Engineer: Which surface of the target, a DUF6922 domain-containing protein from Bacteroidota, does this nanobody cover?

Analyst: A stretch of short helices and loops, where aromatic side chains and a methionine lie among acidic and basic residues. Nothing here is measured: the structures and binding effects are all computational predictions.

Engineer: The target sequence is: MAPKKNITSVFPNYLFWDVDINNLDVVQDYDFIIPLALYMTNKKTFETDIKRLEFFYTPSQIIKSLQKTKELISNEVCHLVATKYKVPVFFRFKVK

The starting nanobody is: QVQLVESGGGLVQAGGSLRLSCAASGFTISTYLSAWYRQAPGKEREWVAAIYPKSGETRYADSVKGRFTISRDNAKNTVYLQMNSLKPEDTAVYYCNVLRFRSRSDRISYWGQGTQVTVSA

Computed backbone of the complex, before any changes:
């Protein structure tokens, strides 16, 4: 299954609001697309939101992007991803 | 001078209500994705609710859905979190965050200082 060059057929515009999604490239802009597509997901919307990403990215790519992003992805989102892909839970926010 | 100031926190009994405010100055809050996060003592900060720029579409964490409502008043440049049916597990410092991407390279984000919410049994 070859990824589409233009992500507008997969992602709703509002996930990226001011950014012209026609100018995003799934290869070059993964570190922008992955975090924003999941930024506000929850248990109800997660399957829909993650399936959009799975059209373009492997589980490993998704996990690594979330681990490295400067975006404040909630611990709930990280838990949802870790549970789906059966990997150890990882966190974005930790208190020492 | 860019600033976000949270207010409205306090002590409330379980089952009670509070309304948090996040007042923005130095920018137009409706052009940003606005979100509330919370952090309880000894726990990780977690996302609570968000309201999208312009459209006003809202999202909620499962733990607060049906109890909390995020809203925005553009005239007052303020985002609100109405918290109903409060539980002791809602006890946390609540933070307001705004985020805007104008392009891949033009990311703007601001945080407030937080307001304490304490829910007693």
């Amino acid at each position: 299954m070859a990824p589409k060059k233009n992500i507008t057929s997969v992602f709703p515009n509002y996930l990226f609001w001011d950014v012209d999604i026609n100018n995003l490239d799934v290869v070059q802009d993964y570190d922008f697309i992955i975090p924003l597509a999941l930024y506000m997901t929850n248990k109800k919307t997660f399957e829909t939101d993650i399936k959009r990403l799975e059209f373009f990215y492997t589980p490993s790519q998704i996990i690594k992007s979330l681990q490295k992003t400067k975006e404040l992805i909630s611990n709930e989102v990280c838990h949802l991803v870790a549970t789906k892909y059966k990997v150890p839970v990882f966190f974005r926010f930790k208190v020492k | 001078q860019v600033q976000l100031v949270e207010s409205g926190g306090g002590l409330v009994q379980a089952g009670g209500s509070l309304r948090l405010s996040c007042a923005a100055s130095g920018f137009t809050i409706s052009t940003y994705l606005s979100a509330w996060y919370r952090q309880a003592p000894g726990k990780e900060r977690e996302w609570v609710a968000a309201i999208y720029p312009k459209s006003g579409e809202t999202r909620y964490a499962d733990s607060v859905k049906g109890r909390f409502t995020i809203s925005r008043d553009n005239a007052k440049n303020t985002v609100y979190l109405q918290m109903n049916s409060l539980k002791p597990e809602d006890t946390a410092v609540y933070y307001c965050n705004v985020l805007r991407f104008r392009s891949r390279s033009d990311r703007i984000s601001y945080w407030g200082q937080g307001t304490q919410v304490t829910v007693s049994a």

Numbering runs sequentially along each chain, with no antibody scheme. Each step is compared with the baseline, the best design so far.

Phe101 in the binder's CDR3 rests against the target's Trp17, Phe32, Leu36 and Glu71. Is Phe101Ala predicted to improve on the baseline?

Analyst: No, it is a predicted step backward, with no reliable binding pose. Alanine probably gives up the ring's nonpolar contact and offers nothing in exchange.

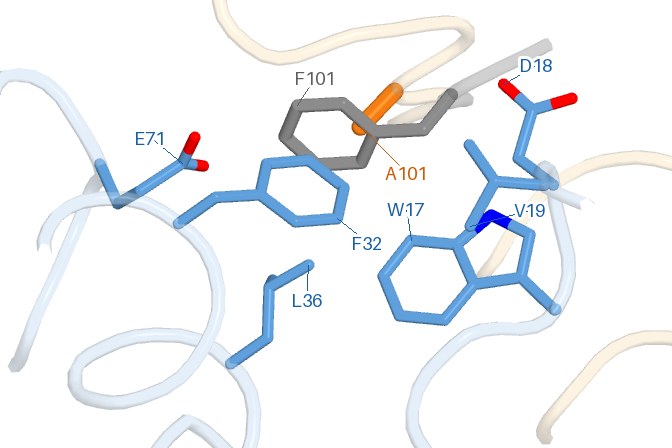
Phe101Ala beside the target's Trp17, Phe32, Leu36 and Glu71, with the old side chain gray, the new one orange and target residues blue. Each close-up shows one of several predicted models, with close polar atoms joined by dashes; the text goes by what most predictions agree on, which may be fewer bonds.

Engineer: The binder's Tyr52, in CDR2, lies against the target's Tyr14, Leu15 and Met40. Its Arg104, in CDR3, touches the target's Phe32 and forms salt bridges with Asp29 and Asp31. Assume Tyr52Gly/Arg104Ser is introduced. Is binding predicted to drop?

Analyst: Yes, it is predicted to drop, and the pose becomes uncertain. A ring and a positive charge disappear together, so this step cannot apportion the loss.

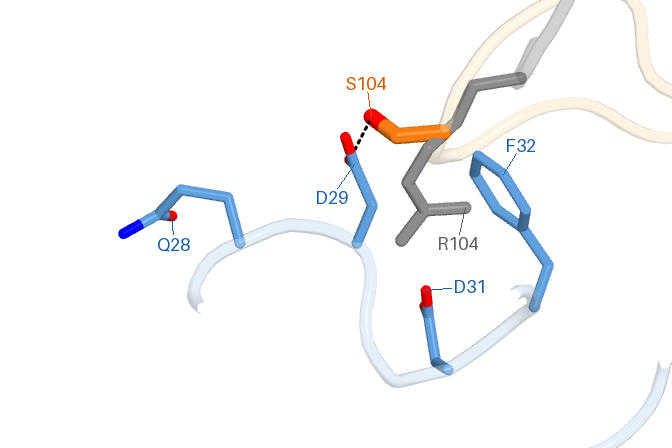
Arg104Ser with the target's Asp29, Asp31 and Phe32.

Engineer: True or false: Tyr52Ala, at that same contact with the target's Tyr14, Leu15 and Met40, makes the binder weaker.

Analyst: True, it is predicted to be weaker, and it finds no convincing placement. A methyl group presumably cannot span the surface the ring covers.

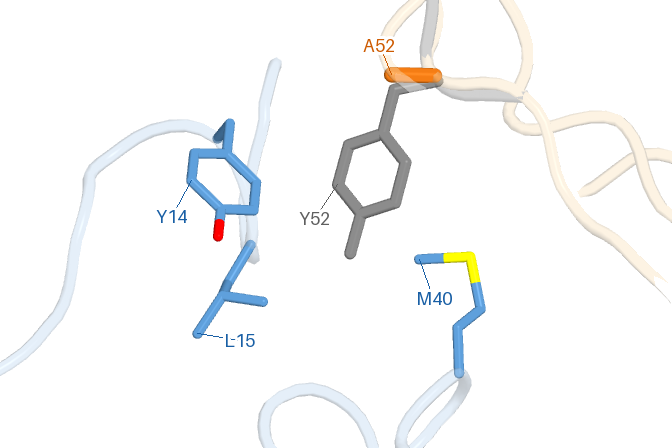
Tyr52Ala, laid onto the baseline's pose, with the target's Tyr14, Leu15 and Met40.

Engineer: The binder's Ala50, in CDR2, touches the target's Met40, and its Leu99, in CDR3, meets Trp17 and Tyr39. How would Ala50Arg/Leu99Phe affect the interaction?

Analyst: It is predicted to weaken it, leaving the complex poorly defined. Both changes add bulk, and arginine brings a charge to a nonpolar contact. Either could be responsible.

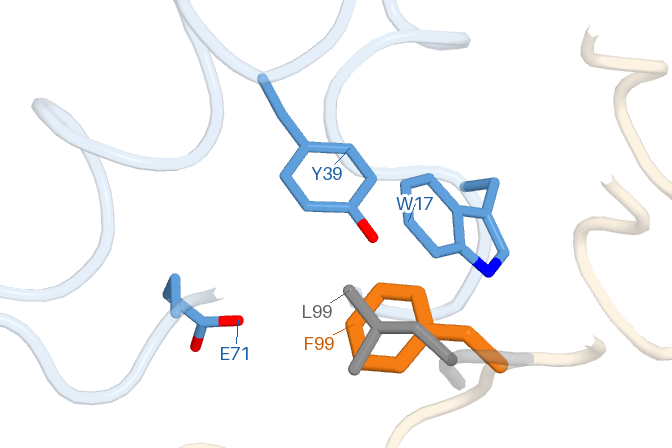
Leu99Phe with the target's Trp17, Tyr39 and Glu71.

Engineer: Would Tyr52Leu, replacing the ring beside the target's Tyr14, Leu15 and Met40, be expected to raise or lower binding?

Analyst: Lower it, most likely, and no dependable pose emerges. Leucine is hydrophobic but shorter and branched, so the site may want a broad, flat ring.

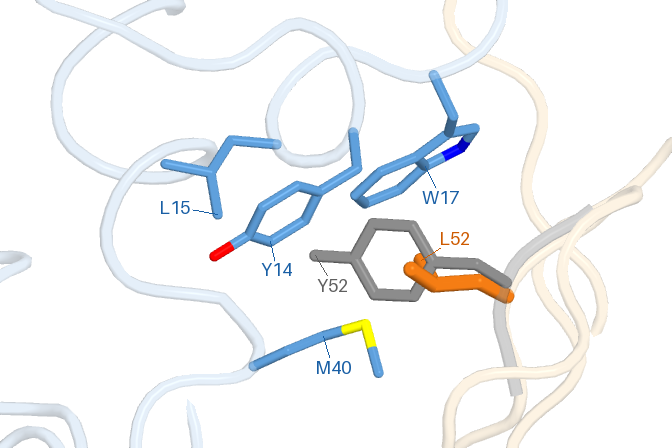
Tyr52Leu with the target's Tyr14, Leu15, Trp17 and Met40.

Engineer: Leu33 in the binder's CDR1 nestles against the target's Trp17, Tyr39 and Met40. Is Leu33Val a predicted improvement?

Analyst: No, it is a predicted setback, without a settled pose. Valine is a carbon shorter and branches nearer the backbone, so it may fall short of this hydrophobic cluster.

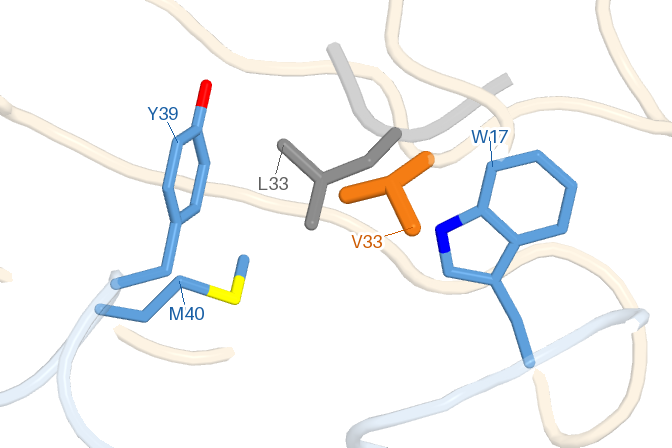
Leu33Val with the target's Trp17, Tyr39 and Met40.

Engineer: Assume Tyr52Gly alone, removing the side chain that meets the target's Tyr14, Leu15 and Met40. Is binding predicted to drop?

Analyst: Yes, it is predicted to fall, with the placement again in doubt. Losing this ring is enough to hurt, so the earlier pairing says little about Arg104Ser.

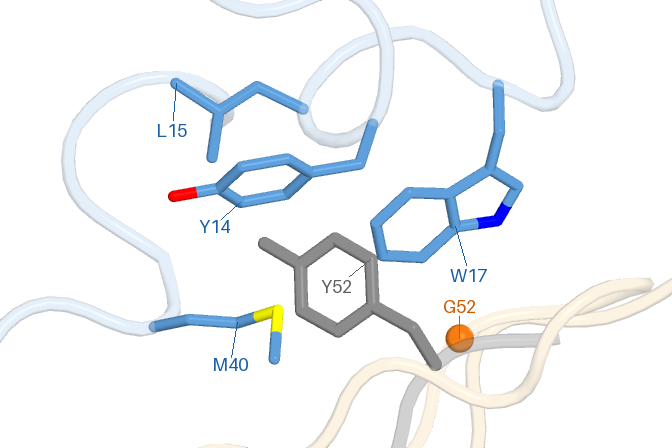
Tyr52Gly with the target's Tyr14, Leu15, Trp17 and Met40.

Engineer: The binder's Arg100, in CDR3, forms a salt bridge with the target's Asp18. True or false: Arg100Ile weakens binding.

Analyst: True, according to the prediction, which yields no trustworthy pose. Isoleucine cannot pair with a carboxylate, and that probably accounts for the loss.

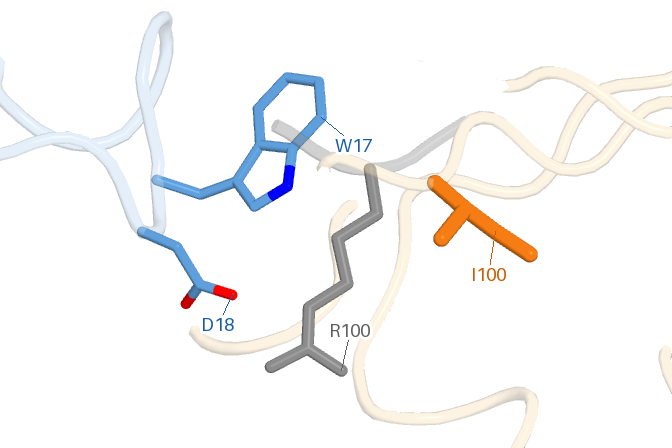
Arg100Ile, laid onto the baseline's pose, with the target's Trp17 and Asp18.

Engineer: Further along CDR3, Arg107 makes a salt bridge with the target's Glu71. How would Arg107Ser affect the interaction?

Analyst: It is expected to weaken it, and the binding arrangement is unresolved. Serine likely lacks both the reach and the charge to take over. The starting design remains the baseline.

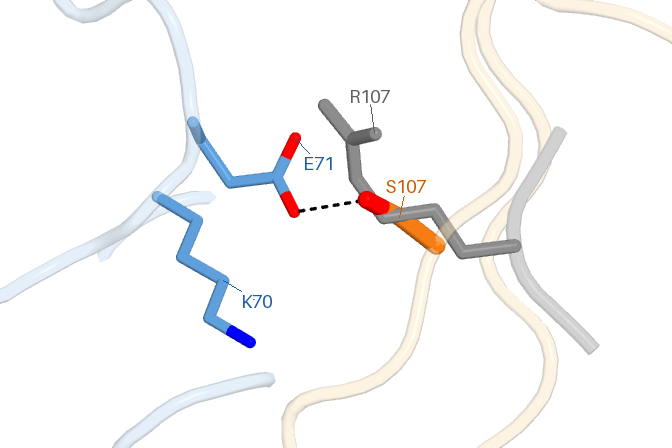
Arg107Ser with the target's Lys70 and Glu71.

Engineer: Would Phe101Ser, replacing the ring that contacts the target's Trp17, Phe32, Leu36 and Glu71, be expected to raise or lower binding?

Analyst: Raise it, and by a large predicted margin. Ser101 hydrogen-bonds to the target's Glu71. Elsewhere in the loop, Leu99 gains a backbone hydrogen bond to the target's Trp17 and Arg102 gains a salt bridge with Asp18, while Arg104 lets go of Asp29.

A smaller residue may let CDR3 settle differently. Since alanine is also small and fares poorly, the hydroxyl probably matters too. Phe101Ser is carried into the new baseline.

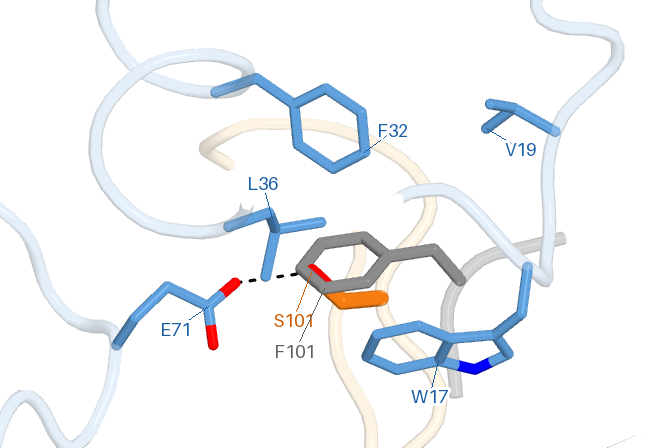
Phe101Ser with the target's Trp17, Phe32, Leu36 and Glu71.

Engineer: The binder's Arg104 now lies against the target's Asp31 in a salt bridge. Is Arg104Lys predicted to improve on this baseline?

Analyst: No, it is a large predicted step backward, with no credible pose. The charge is preserved, which suggests that arginine's longer reach or its flat guanidinium group, able to donate several hydrogen bonds, is what suits this aspartate.

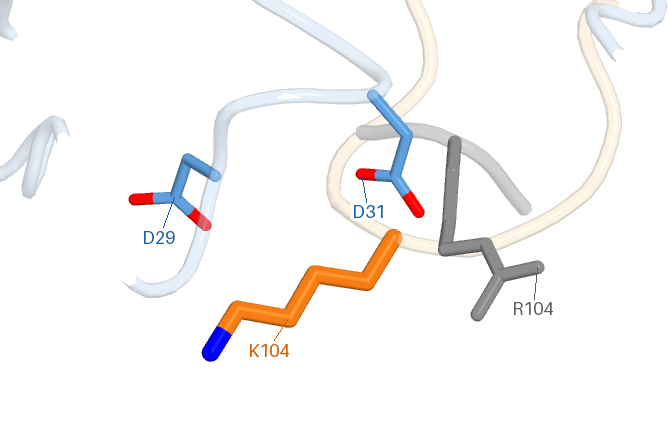
Arg104Lys, laid onto the baseline's pose, with the target's Asp29 and Asp31.

Engineer: The binder's Arg102 touches the target's Asp18 and Val19, with a salt bridge to the former. Assume Arg102Lys is introduced. Is binding predicted to drop?

Analyst: Yes, it is predicted to drop sharply. Lysine still touches Asp18 but loses the salt bridge and the Val19 contact. Farther off, the binder's Asp62 loses its hydrogen bond to the target's Lys43 backbone. The binder's Glu44 gains contact with Phe93, and its Arg59 a hydrogen bond to the Met40 backbone, but these do not compensate. Charge alone seems insufficient here.

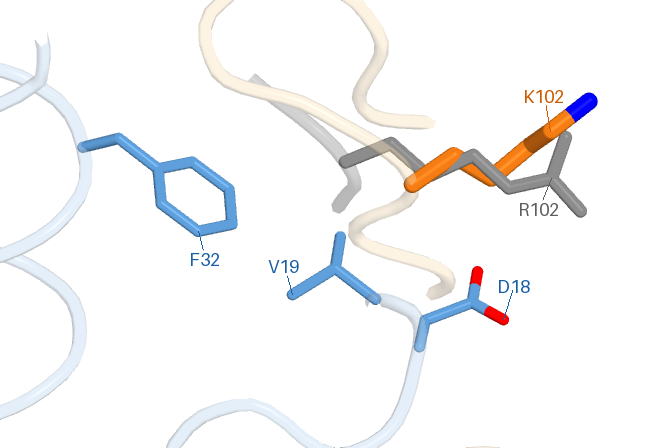
Arg102Lys with the target's Asp18, Val19 and Phe32.

Engineer: Arg59 in the binder's CDR2 hydrogen-bonds to the target's Tyr14 and touches Met40, while Arg102 engages Asp18 and Val19. True or false: Arg59Ile/Arg102Ser makes the binder weaker.

Analyst: True, it is predicted to be far weaker, and its position on the target is unclear. Isoleucine cannot make that hydrogen bond, nor serine that salt bridge, but their separate costs are unknown.

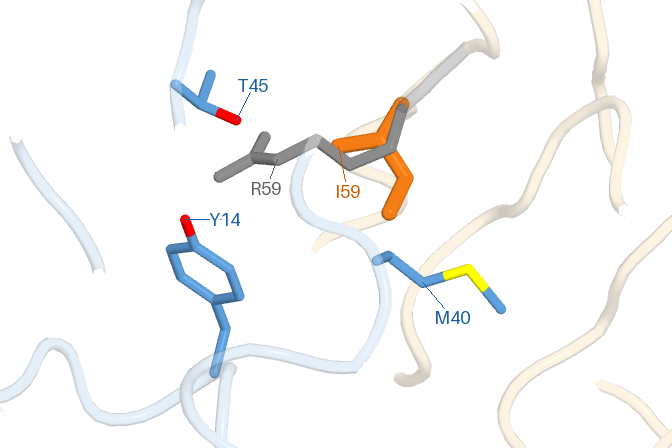
Arg59Ile, laid onto the baseline's pose, with the target's Tyr14, Met40 and Thr45.

Engineer: How would Arg102Met, at that same contact with the target's Asp18 and Val19, affect the interaction?

Analyst: It is predicted to weaken it greatly, with no firm pose. Methionine is long and flexible but neutral. Taken with lysine, this suggests the site needs arginine's charge and shape together.

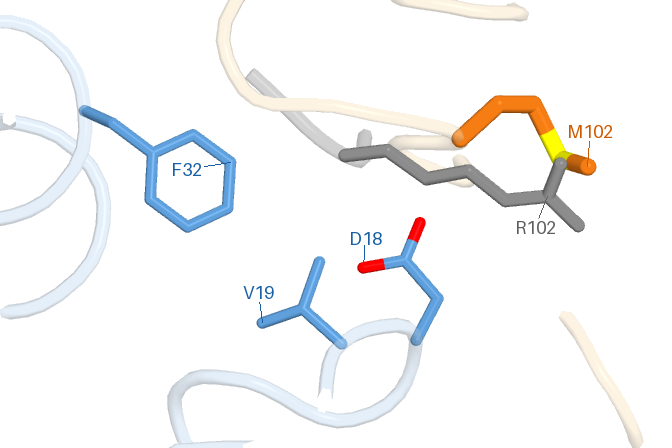
Arg102Met with the target's Asp18, Val19 and Phe32.

Engineer: The binder's Arg100 leans on the target's Asp18 and keeps its salt bridge there. Would Arg100Phe be expected to raise or lower binding?

Analyst: Lower it steeply, most likely, and the model settles on no clear pose. Like isoleucine, phenylalanine puts a nonpolar group beside an acid, which probably makes a poor match.

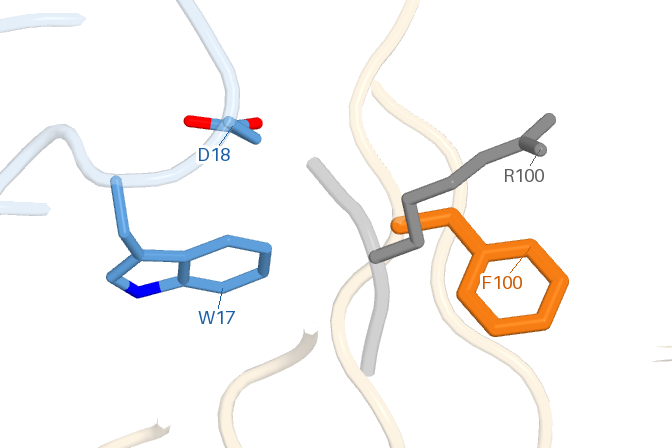
Arg100Phe with the target's Trp17 and Asp18.

Engineer: Thr31 in the binder's CDR1 only grazes the target's Trp17, and its Ala50 sits against Met40. Is Thr31Ser/Ala50Leu a predicted improvement?

Analyst: No, it is a major predicted setback, lacking a reliable pose. Both variants that enlarge Ala50 fare poorly, which hints at little room beside Met40. Each carries a second change, however, so that remains tentative.

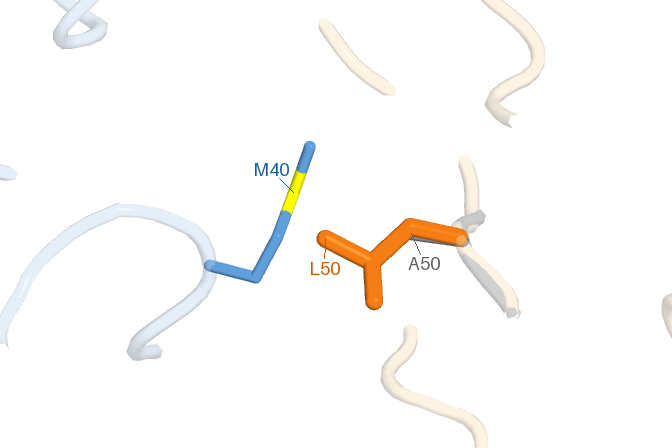
Ala50Leu, laid onto the baseline's pose, with the target's Met40.

Engineer: The binder's Ile29, in CDR1, has no consistent contact with the target, and its Tyr52 now meets Tyr14, Leu15, Trp17 and Met40. Assume Ile29Phe/Tyr52Trp is introduced. Is binding predicted to drop?

Analyst: No, it is predicted to rise. Trp52 rests against the target's Tyr14 and Trp17 and hydrogen-bonds to the Tyr14 backbone, giving up Leu15 and Met40. The binder's Thr31 gains a backbone hydrogen bond to Trp17, and its Arg59 a salt bridge with the target's Asp49. Its Tyr37 picks up contact with Met40 as its Leu33 loses it.

An indole offers a broad ring and a hydrogen-bond donor, which plausibly suits a site where smaller residues do badly. Phe29 still has no lasting target contact, but it could shape CDR1, so the credit cannot be divided. Both changes join the baseline.

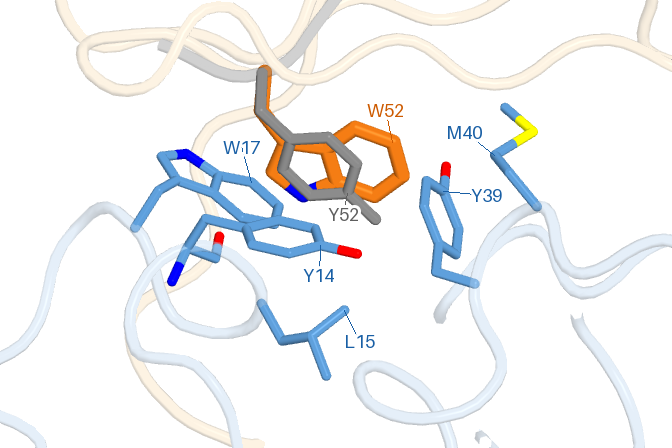
Tyr52Trp with the target's Tyr14, Leu15, Trp17, Tyr39 and Met40.

Engineer: The binder's Glu57, in CDR2, touches the target's Tyr14, and its Ser101 touches Trp17 and hydrogen-bonds to Glu71. True or false: Glu57Arg/Ser101Asn weakens binding.

Analyst: True, the predicted binding is much weaker. Yet Arg57 still touches Tyr14, and Asn101 keeps serine's contacts and adds the target's Phe32. The binder's Arg102 slips off Val19 and its Arg107 off Lys70. Asparagine may displace the loop, or the charge reversal may hurt, but the contacts do not really explain so large a fall. Neither change is kept.

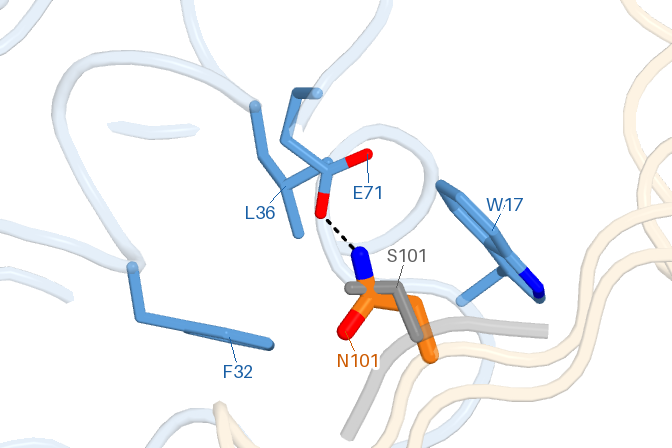
Ser101Asn with the target's Trp17, Phe32, Leu36 and Glu71.

Engineer: Which design comes out best overall?

Analyst: The one carrying Ile29Phe/Tyr52Trp/Phe101Ser. It is predicted to bind far better than the start, although confidence in its modelled interface is only moderate.

Its sequence is: QVQLVESGGGLVQAGGSLRLSCAASGFTFSTYLSAWYRQAPGKEREWVAAIWPKSGETRYADSVKGRFTISRDNAKNTVYLQMNSLKPEDTAVYYCNVLRSRSRSDRISYWGQGTQVTVSA

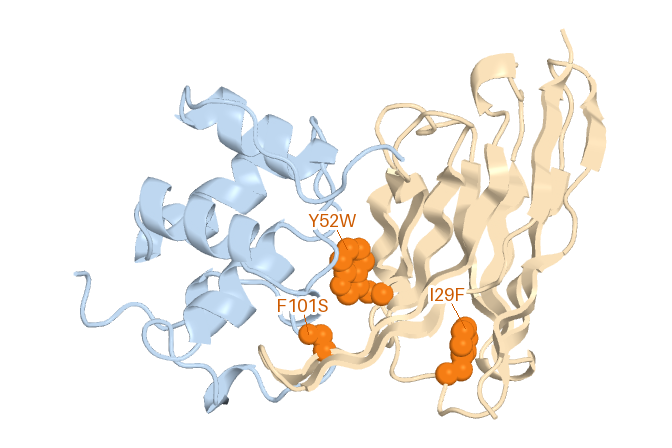
The whole final complex, with the target pale blue, the binder pale orange and the side chains that differ from the start as orange spheres.

Engineer: What does this target want from a binder?

Analyst: The predictions favor close hydrophobic contact with the target's Tyr14, Trp17, Tyr39 and Met40. On the binder, that means a large aromatic at 52, with tryptophan in the best design, and leucine at 33. Leu99 and a small residue at 50 also look worth keeping, though the evidence comes from paired changes. The binder's Tyr37 and Trp47 add framework contact with Met40, and its Arg59 engages Tyr14 and Asp49.

In CDR3, they favor arginines facing the target's acids: Arg100 and Arg102 at Asp18, Arg104 at Asp31 and Arg107 at Glu71. Arg100 touches Asp18 without a salt bridge in the final model. Position 101 does best with serine, small and able to hydrogen-bond to Glu71.

They argue against shrinking binder positions 33 or 52, placing alanine at 101, neutralizing those CDR3 arginines, or treating lysine as an equivalent at 102 or 104.